The binder, a nanobody, covers a largely helical surface of urease subunit gamma from Bacillus cereus, where acidic and basic side chains surround a tyrosine and a few aliphatic residues.

Target sequence: MRLTPREIDKLLVVVAADLAYRRKERGLKLNYPESIAIITYEILEGARDGKNVAELMELGKNILSAEDVMDGIADMISDIQVEATFPDGTKLVTIHQPIH

Starting nanobody: EVQLVESGGGLVQPGGSLRLSCAASGFLFRLHNMSWVRQAPGKGLEWIGRIYLRGRTDYNPSLKSLVTISRDNSKNTLYLQMNSLRAEDTATYYCARHRVRDSPSSPGIDALGYWGQGTTVTVSS

In silico complex, binder last:
Amino acid sequence: MRLTPREIDKLLVVVAADLAYRRKERGLKLNYPESIAIITYEILEGARDGKNVAELMELGKNILSAEDVMDGIADMISDIQVEATFPDGTKLVTIHQPIH
Amino acid sequence: EVQLVESGGGLVQPGGSLRLSCAASGFLFRLHNMSWVRQAPGKGLEWIGRIYLRGRTDYNPSLKSLVTISRDNSKNTLYLQMNSLRAEDTATYYCARHRVRDSPSSPGIDALGYWGQGTTVTVSS
Repeated sequence: MRLTPREIDKLLVVVAADLAYRRKERGLKLNYPESIAIITYEILEGARDGKNVAELMELGKNILSAEDVMDGIADMISDIQVEATFPDGTKLVTIHQPIH
Repeated sequence: EVQLVESGGGLVQPGGSLRLSCAASGFLFRLHNMSWVRQAPGKGLEWIGRIYLRGRTDYNPSLKSLVTISRDNSKNTLYLQMNSLRAEDTATYYCARHRVRDSPSSPGIDALGYWGQGTTVTVSS
């Protein structure tokens, strides 16, 4: 099976989020790539579930709190931009200050 | 404003069954590990079991055959099913949300950061 670069990137988000969830279940605080992966994954799944951009922007700010992540990670992530596919096309979802 | 509110306690006869509920609010319930703990009158806290955010469960070996923990993420509700109840199961039952740490630490009650007020179960003839 041969995948395009875009298909590979999306699979890597799924794998990275799964690893991040496994660590979260162990009670560990998340590092930078783990935090990005979980938020990105939840936004992509939300879009697939039919949520609109406004709903996803609000969801993205409520996925992880500052206590869920290692010291400094919340400040390192000022914005996350997720390209998601909706019934009416592909759109960019920007999550401002997603961890508070 | 994490809130956990237990309900479903009461009087039950020996050999009976009871299902406790824990209504959660103020956080994304589906993204957190949860536990049940009990305290018999005049005794210390006893951990019953936990359910992980993706649904896997771990139980206190001494209680494993008597209890089942489940969750309904659409209702933000944690459940404890108890069967074949005995007088020694008389206790206040608490639900609790697990803490997050920088690194793994010893298991036990120390892993729990937010607690409900409890619901009382009395097993008596």

Every structure and outcome here comes from computational prediction, not from measurement. Numbering runs sequentially along each chain rather than by an antibody scheme. Each mutant is made from the running best and compared with it, and its swaps carry forward only if it ranks better.

## Position 53

With lysine in place of Leu53 in CDR2, the mutant ranks worse than the starting design. The leucine rests against the target's Tyr21, Lys24 and Glu25, whereas the mutant cannot be placed reliably on the target. A positive charge beside target Lys24 may be a poor substitute for a nonpolar contact.

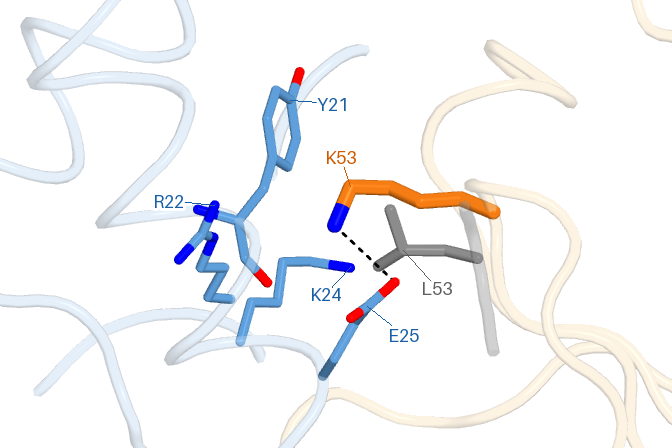
Lysine (orange) in place of Leu53 (gray), with target Tyr21, Arg22, Lys24 and Glu25 in blue. Throughout, dashed lines are the polar contacts of just the one model drawn; the text counts only contacts that most of the models share.

## Positions 33 and 114

Valine in place of Asn33 and arginine in place of Tyr114 weaken the modelled interaction. Asn33 hydrogen-bonds to the backbone of target Glu25, while Tyr114 only grazes target Glu67. Valine's side chain cannot make that bond, a plausible cost, but the mutant's pose is uncertain and either swap could be responsible.

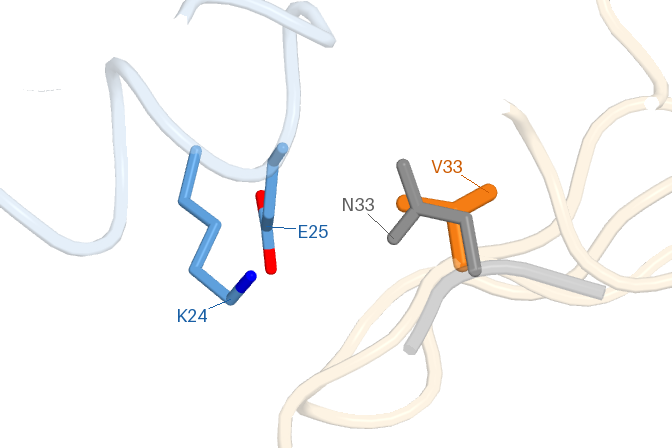
Valine in place of Asn33, with target Lys24 and Glu25.

## Positions 30, 54 and 100

This mutant has lysine in place of Arg30, asparagine in place of Arg54 and phenylalanine in place of Val100, and it ranks worse. Originally, Arg30 and Arg54 form salt bridges with target Glu42 and Asp18 respectively, and Val100 lies against target Lys29. No dependable pose emerges afterward. Neutral asparagine cannot keep a salt bridge, which may be part of the reason.

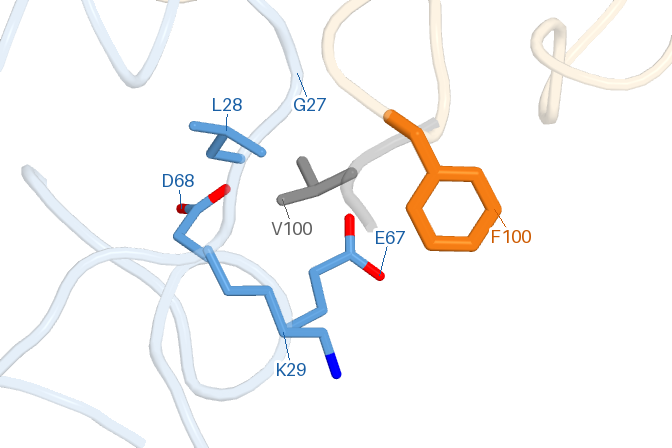
Phenylalanine in place of Val100, laid onto the earlier design's pose, with target Gly27, Leu28 and Lys29.

## Position 100

Serine in place of Val100 is expected to give a weaker binder. Valine's methyl groups meet target Lys29, and with the smaller, polar serine the prediction settles on no clear arrangement. That packing may matter in the starting design's particular setting.

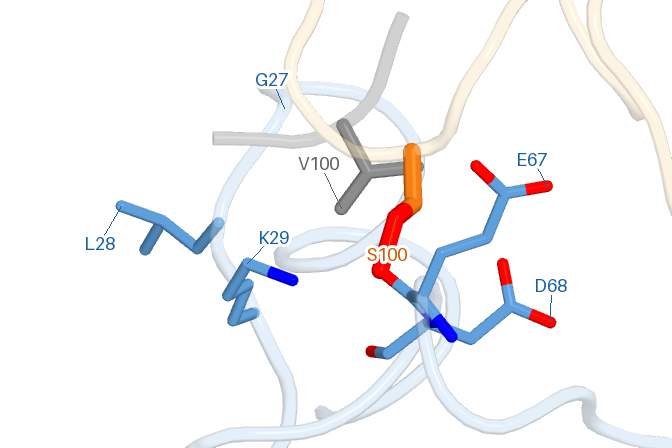
Serine in place of Val100, with target Gly27, Leu28 and Lys29.

## Position 30

Lysine in place of Arg30, now alone, leaves the ranking about level. Lysine keeps the salt bridge to target Glu42, suggesting that either positive side chain serves. Binder Val100 also picks up contact with target Gly27, but the starting design remains the running best.

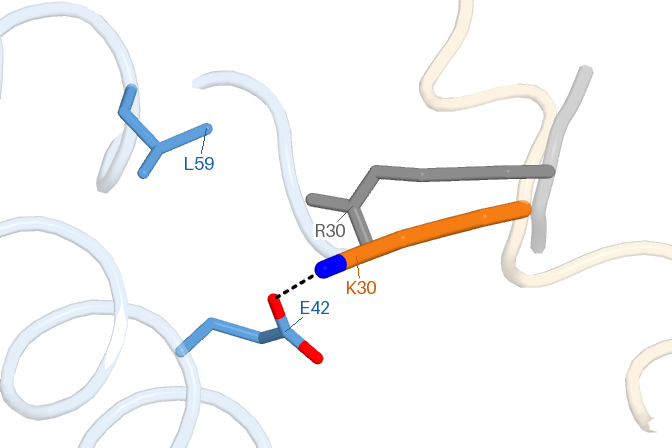
Lysine in place of Arg30, with target Glu42 and Leu59.

## Position 103

With arginine in place of Ser103, the modelled interaction is essentially unchanged. Both residues merely brush the target's Leu28, so the added length and charge appear to find no partner.

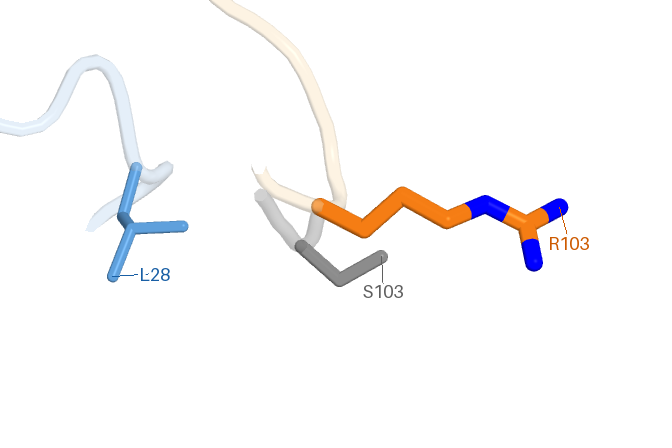
Arginine in place of Ser103, with target Leu28.

## Positions 31 and 98

Isoleucine in place of Leu31 and aspartate in place of His98 give a mutant that ranks better and becomes the running best. Leu31 sits against target Tyr21 and Ile63; isoleucine keeps the Tyr21 contact, and a backbone hydrogen bond forms to target Lys24. Neither residue at 98 makes steady contact with the target.

The surroundings shift too. Binder Val100 moves from target Lys29 to Arg26, Leu53 loses target Lys24, Arg54 loses target Tyr21, and Arg99 comes near the like charge of target Lys29. These mixed changes do not clearly explain the gain, and neither swap can be credited alone.

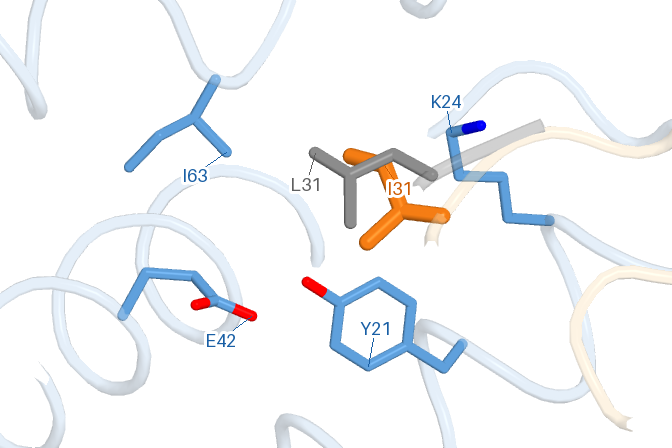
Isoleucine in place of Leu31, with target Tyr21, Lys24, Glu42 and Ile63.

## Positions 53 and 100

With valine in place of Leu53 and isoleucine in place of Val100, the modelled interaction gets much weaker. In the running best these positions press on target Glu25 and Arg26 respectively, and the mutant has no trustworthy pose. Both swaps stay nonpolar, so size or branching at one or both sites is the likely problem.

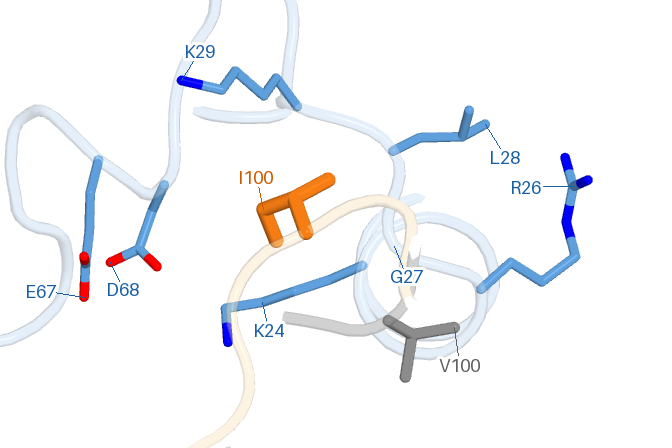
Isoleucine in place of Val100, laid onto the earlier design's pose, with target Arg26, Gly27 and Lys29.

## Position 54

Asparagine in place of Arg54, by itself, ranks far worse. The arginine forms a salt bridge with target Asp18, packs against target Arg22 and Glu25, and makes a backbone hydrogen bond to Glu25. With asparagine, the nanobody's placement becomes uncertain. Arginine's reach and charge seem to outweigh any repulsion from Arg22.

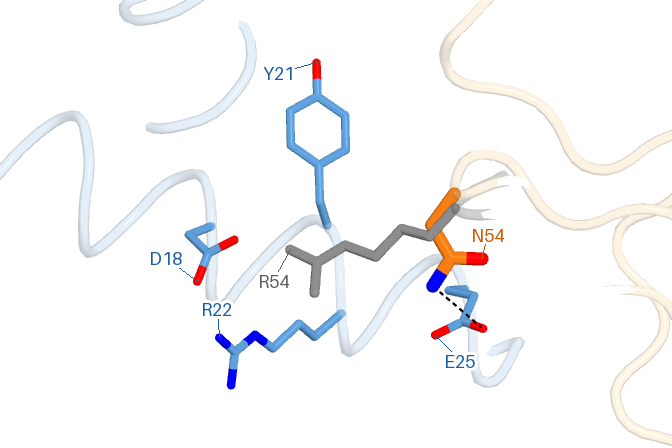
Asparagine in place of Arg54, with target Asp18, Tyr21, Arg22 and Glu25.

## Positions 30 and 97

A mutant with serine in place of Arg30 and lysine in place of Arg97 is expected to be a much weaker binder. The arginines pair with target Glu42 and Glu67 respectively, and no reliable complex is predicted without them. Serine cannot form a salt bridge, and lysine may not reproduce Arg97's geometry, but their shares of the loss are unknown.

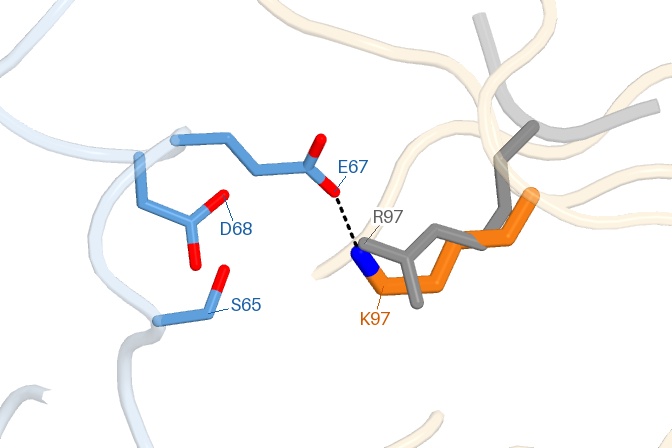
Lysine in place of Arg97, with target Ser65, Glu67 and Asp68.

## Position 28

Phenylalanine in place of the binder's Leu28 strengthens the modelled interaction, and the swap joins the running best. Where leucine only skims target Asn62, the ring packs against target Glu42, Leu59 and Ile63. Binder Ile31 and Leu53 also gain packing against target Lys24. The larger side chain probably covers a partly nonpolar patch that leucine reaches poorly.

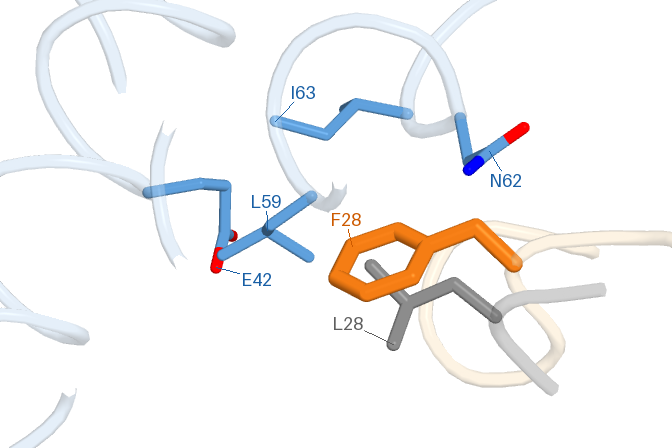
Phenylalanine in place of binder Leu28, with target Glu42, Leu59, Asn62 and Ile63.

## Position 100 again

Phenylalanine in place of Val100 ranks worse. Valine nestles against target Arg26, whereas the ring makes only glancing contact with target Glu25, Arg26 and Gly27. This spot, where a helix gives way to a loop, appears to offer no pocket for a bulky group.

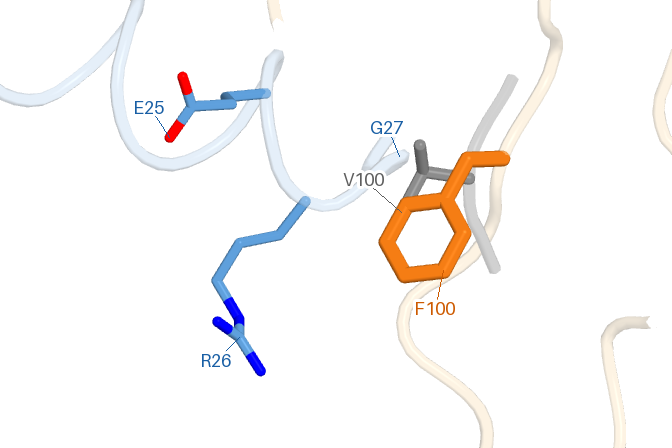
Phenylalanine in place of Val100, with target Glu25, Arg26 and Gly27.

## Positions 52, 53 and 99

Phenylalanine in place of Tyr52, isoleucine in place of Leu53 and lysine in place of Arg99 are together expected to make a weaker binder. Position 52 still meets target Glu25, and 99 still grazes target Gly27. Position 53 keeps target Tyr21, Lys24 and Glu25, even adding a backbone hydrogen bond to Glu25. The contacts do not explain the decline.

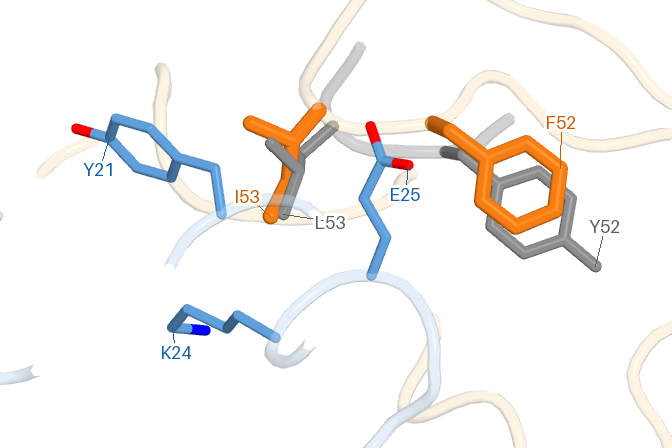
Isoleucine in place of Leu53 and phenylalanine in place of Tyr52, with target Tyr21, Lys24 and Glu25.

## Position 114

With histidine in place of Tyr114, the mutant ranks about the same, so tyrosine stays. Either ring makes only marginal contact with target Glu67, which may be why the exchange matters little here.

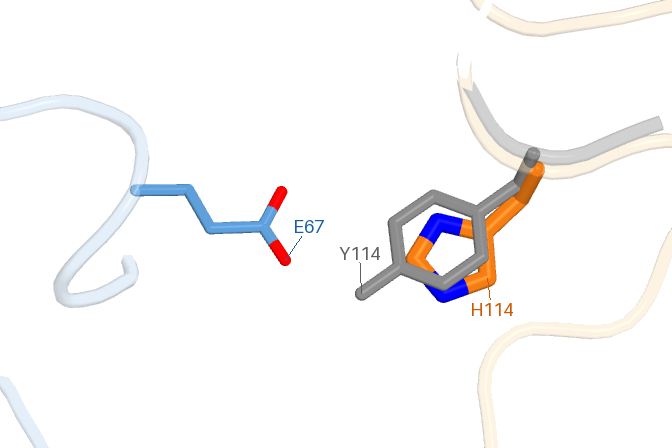
Histidine in place of Tyr114, with target Glu67.

## Positions 30, 100 and 106

With lysine in place of Arg30, serine in place of Val100 and proline in place of Ser106, the mutant is expected to be a stronger binder, and all three swaps carry forward. Lysine preserves the bridge to target Glu42, serine trades valine's packing for light contact with target Arg26 and Gly27, and position 106 has no steady partner before or after. Elsewhere, binder Asp102 gains a backbone-to-backbone hydrogen bond with target Arg26, and Tyr114 a hydrogen bond to target Glu67.

Alone in the starting design, Lys30 is neutral and Ser100 ranks worse, so context evidently matters. Proline may reshape CDR3 by restricting its backbone, but no mutant isolates it.

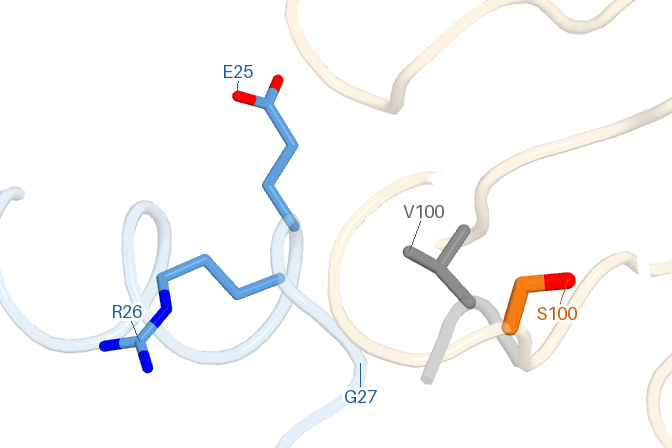
Serine in place of Val100, with target Glu25, Arg26 and Gly27.

## Positions 54 and 100

Asparagine in place of Arg54 and phenylalanine in place of Ser100 make the modelled interaction far weaker. Arg54 holds target Asp18 and Glu25, while Ser100 just reaches target Arg26 and Gly27; the mutant finds no convincing pose. Each new residue also ranks worse alone in an earlier design, asparagine by far, so the lost salt bridge is the leading suspect.

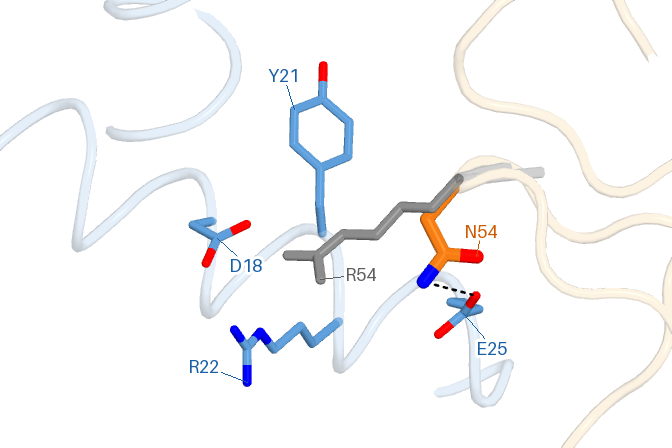
Asparagine in place of Arg54, with target Asp18, Tyr21, Arg22 and Glu25.

## What the predictions favor

The overall best carries Phe28, Lys30, Ile31, Asp98, Ser100 and Pro106. It ranks far better than the start, and its interface is predicted with confidence.

Final nanobody: EVQLVESGGGLVQPGGSLRLSCAASGFFFKIHNMSWVRQAPGKGLEWIGRIYLRGRTDYNPSLKSLVTISRDNSKNTLYLQMNSLRAEDTATYYCARDRSRDSPSPPGIDALGYWGQGTTVTVSS

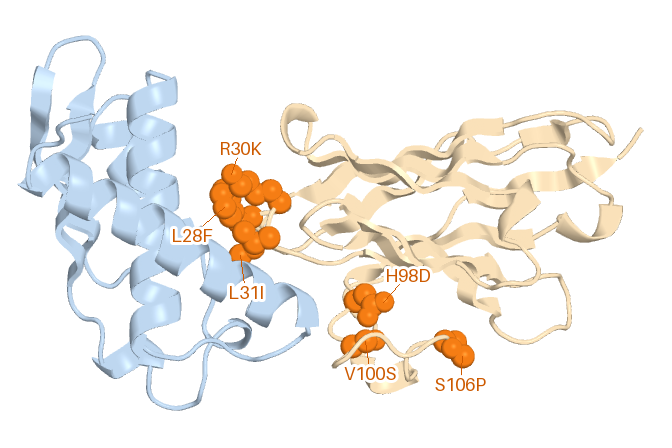
The whole final complex, with the target pale blue, the binder pale orange and the side chains that differ from the start as orange spheres.

The predictions favor positive side chains facing the target's acidic residues: arginine at 54 for Asp18, lysine or arginine at 30 for Glu42, and arginines at 97 and 99 for Glu67. They also favor well-fitted nonpolar contacts, with phenylalanine at 28 over target Leu59 and Ile63, and Ile31 and Leu53 against target Tyr21 and Lys24. Binder Asn33 and Tyr52 hold target Glu25 by a hydrogen bond and packing, while Asp102 meets target Arg26 through both backbone and charge.

The swaps to avoid are asparagine at 54, lysine at 53 and phenylalanine at 100, where the choice between valine and serine seems to depend on the rest of the design. Combinations that remove the charge at 30 or the hydrogen-bonding side chain at 33, or that reshape Leu53, also rank worse, so even conservative swaps around these contacts call for caution.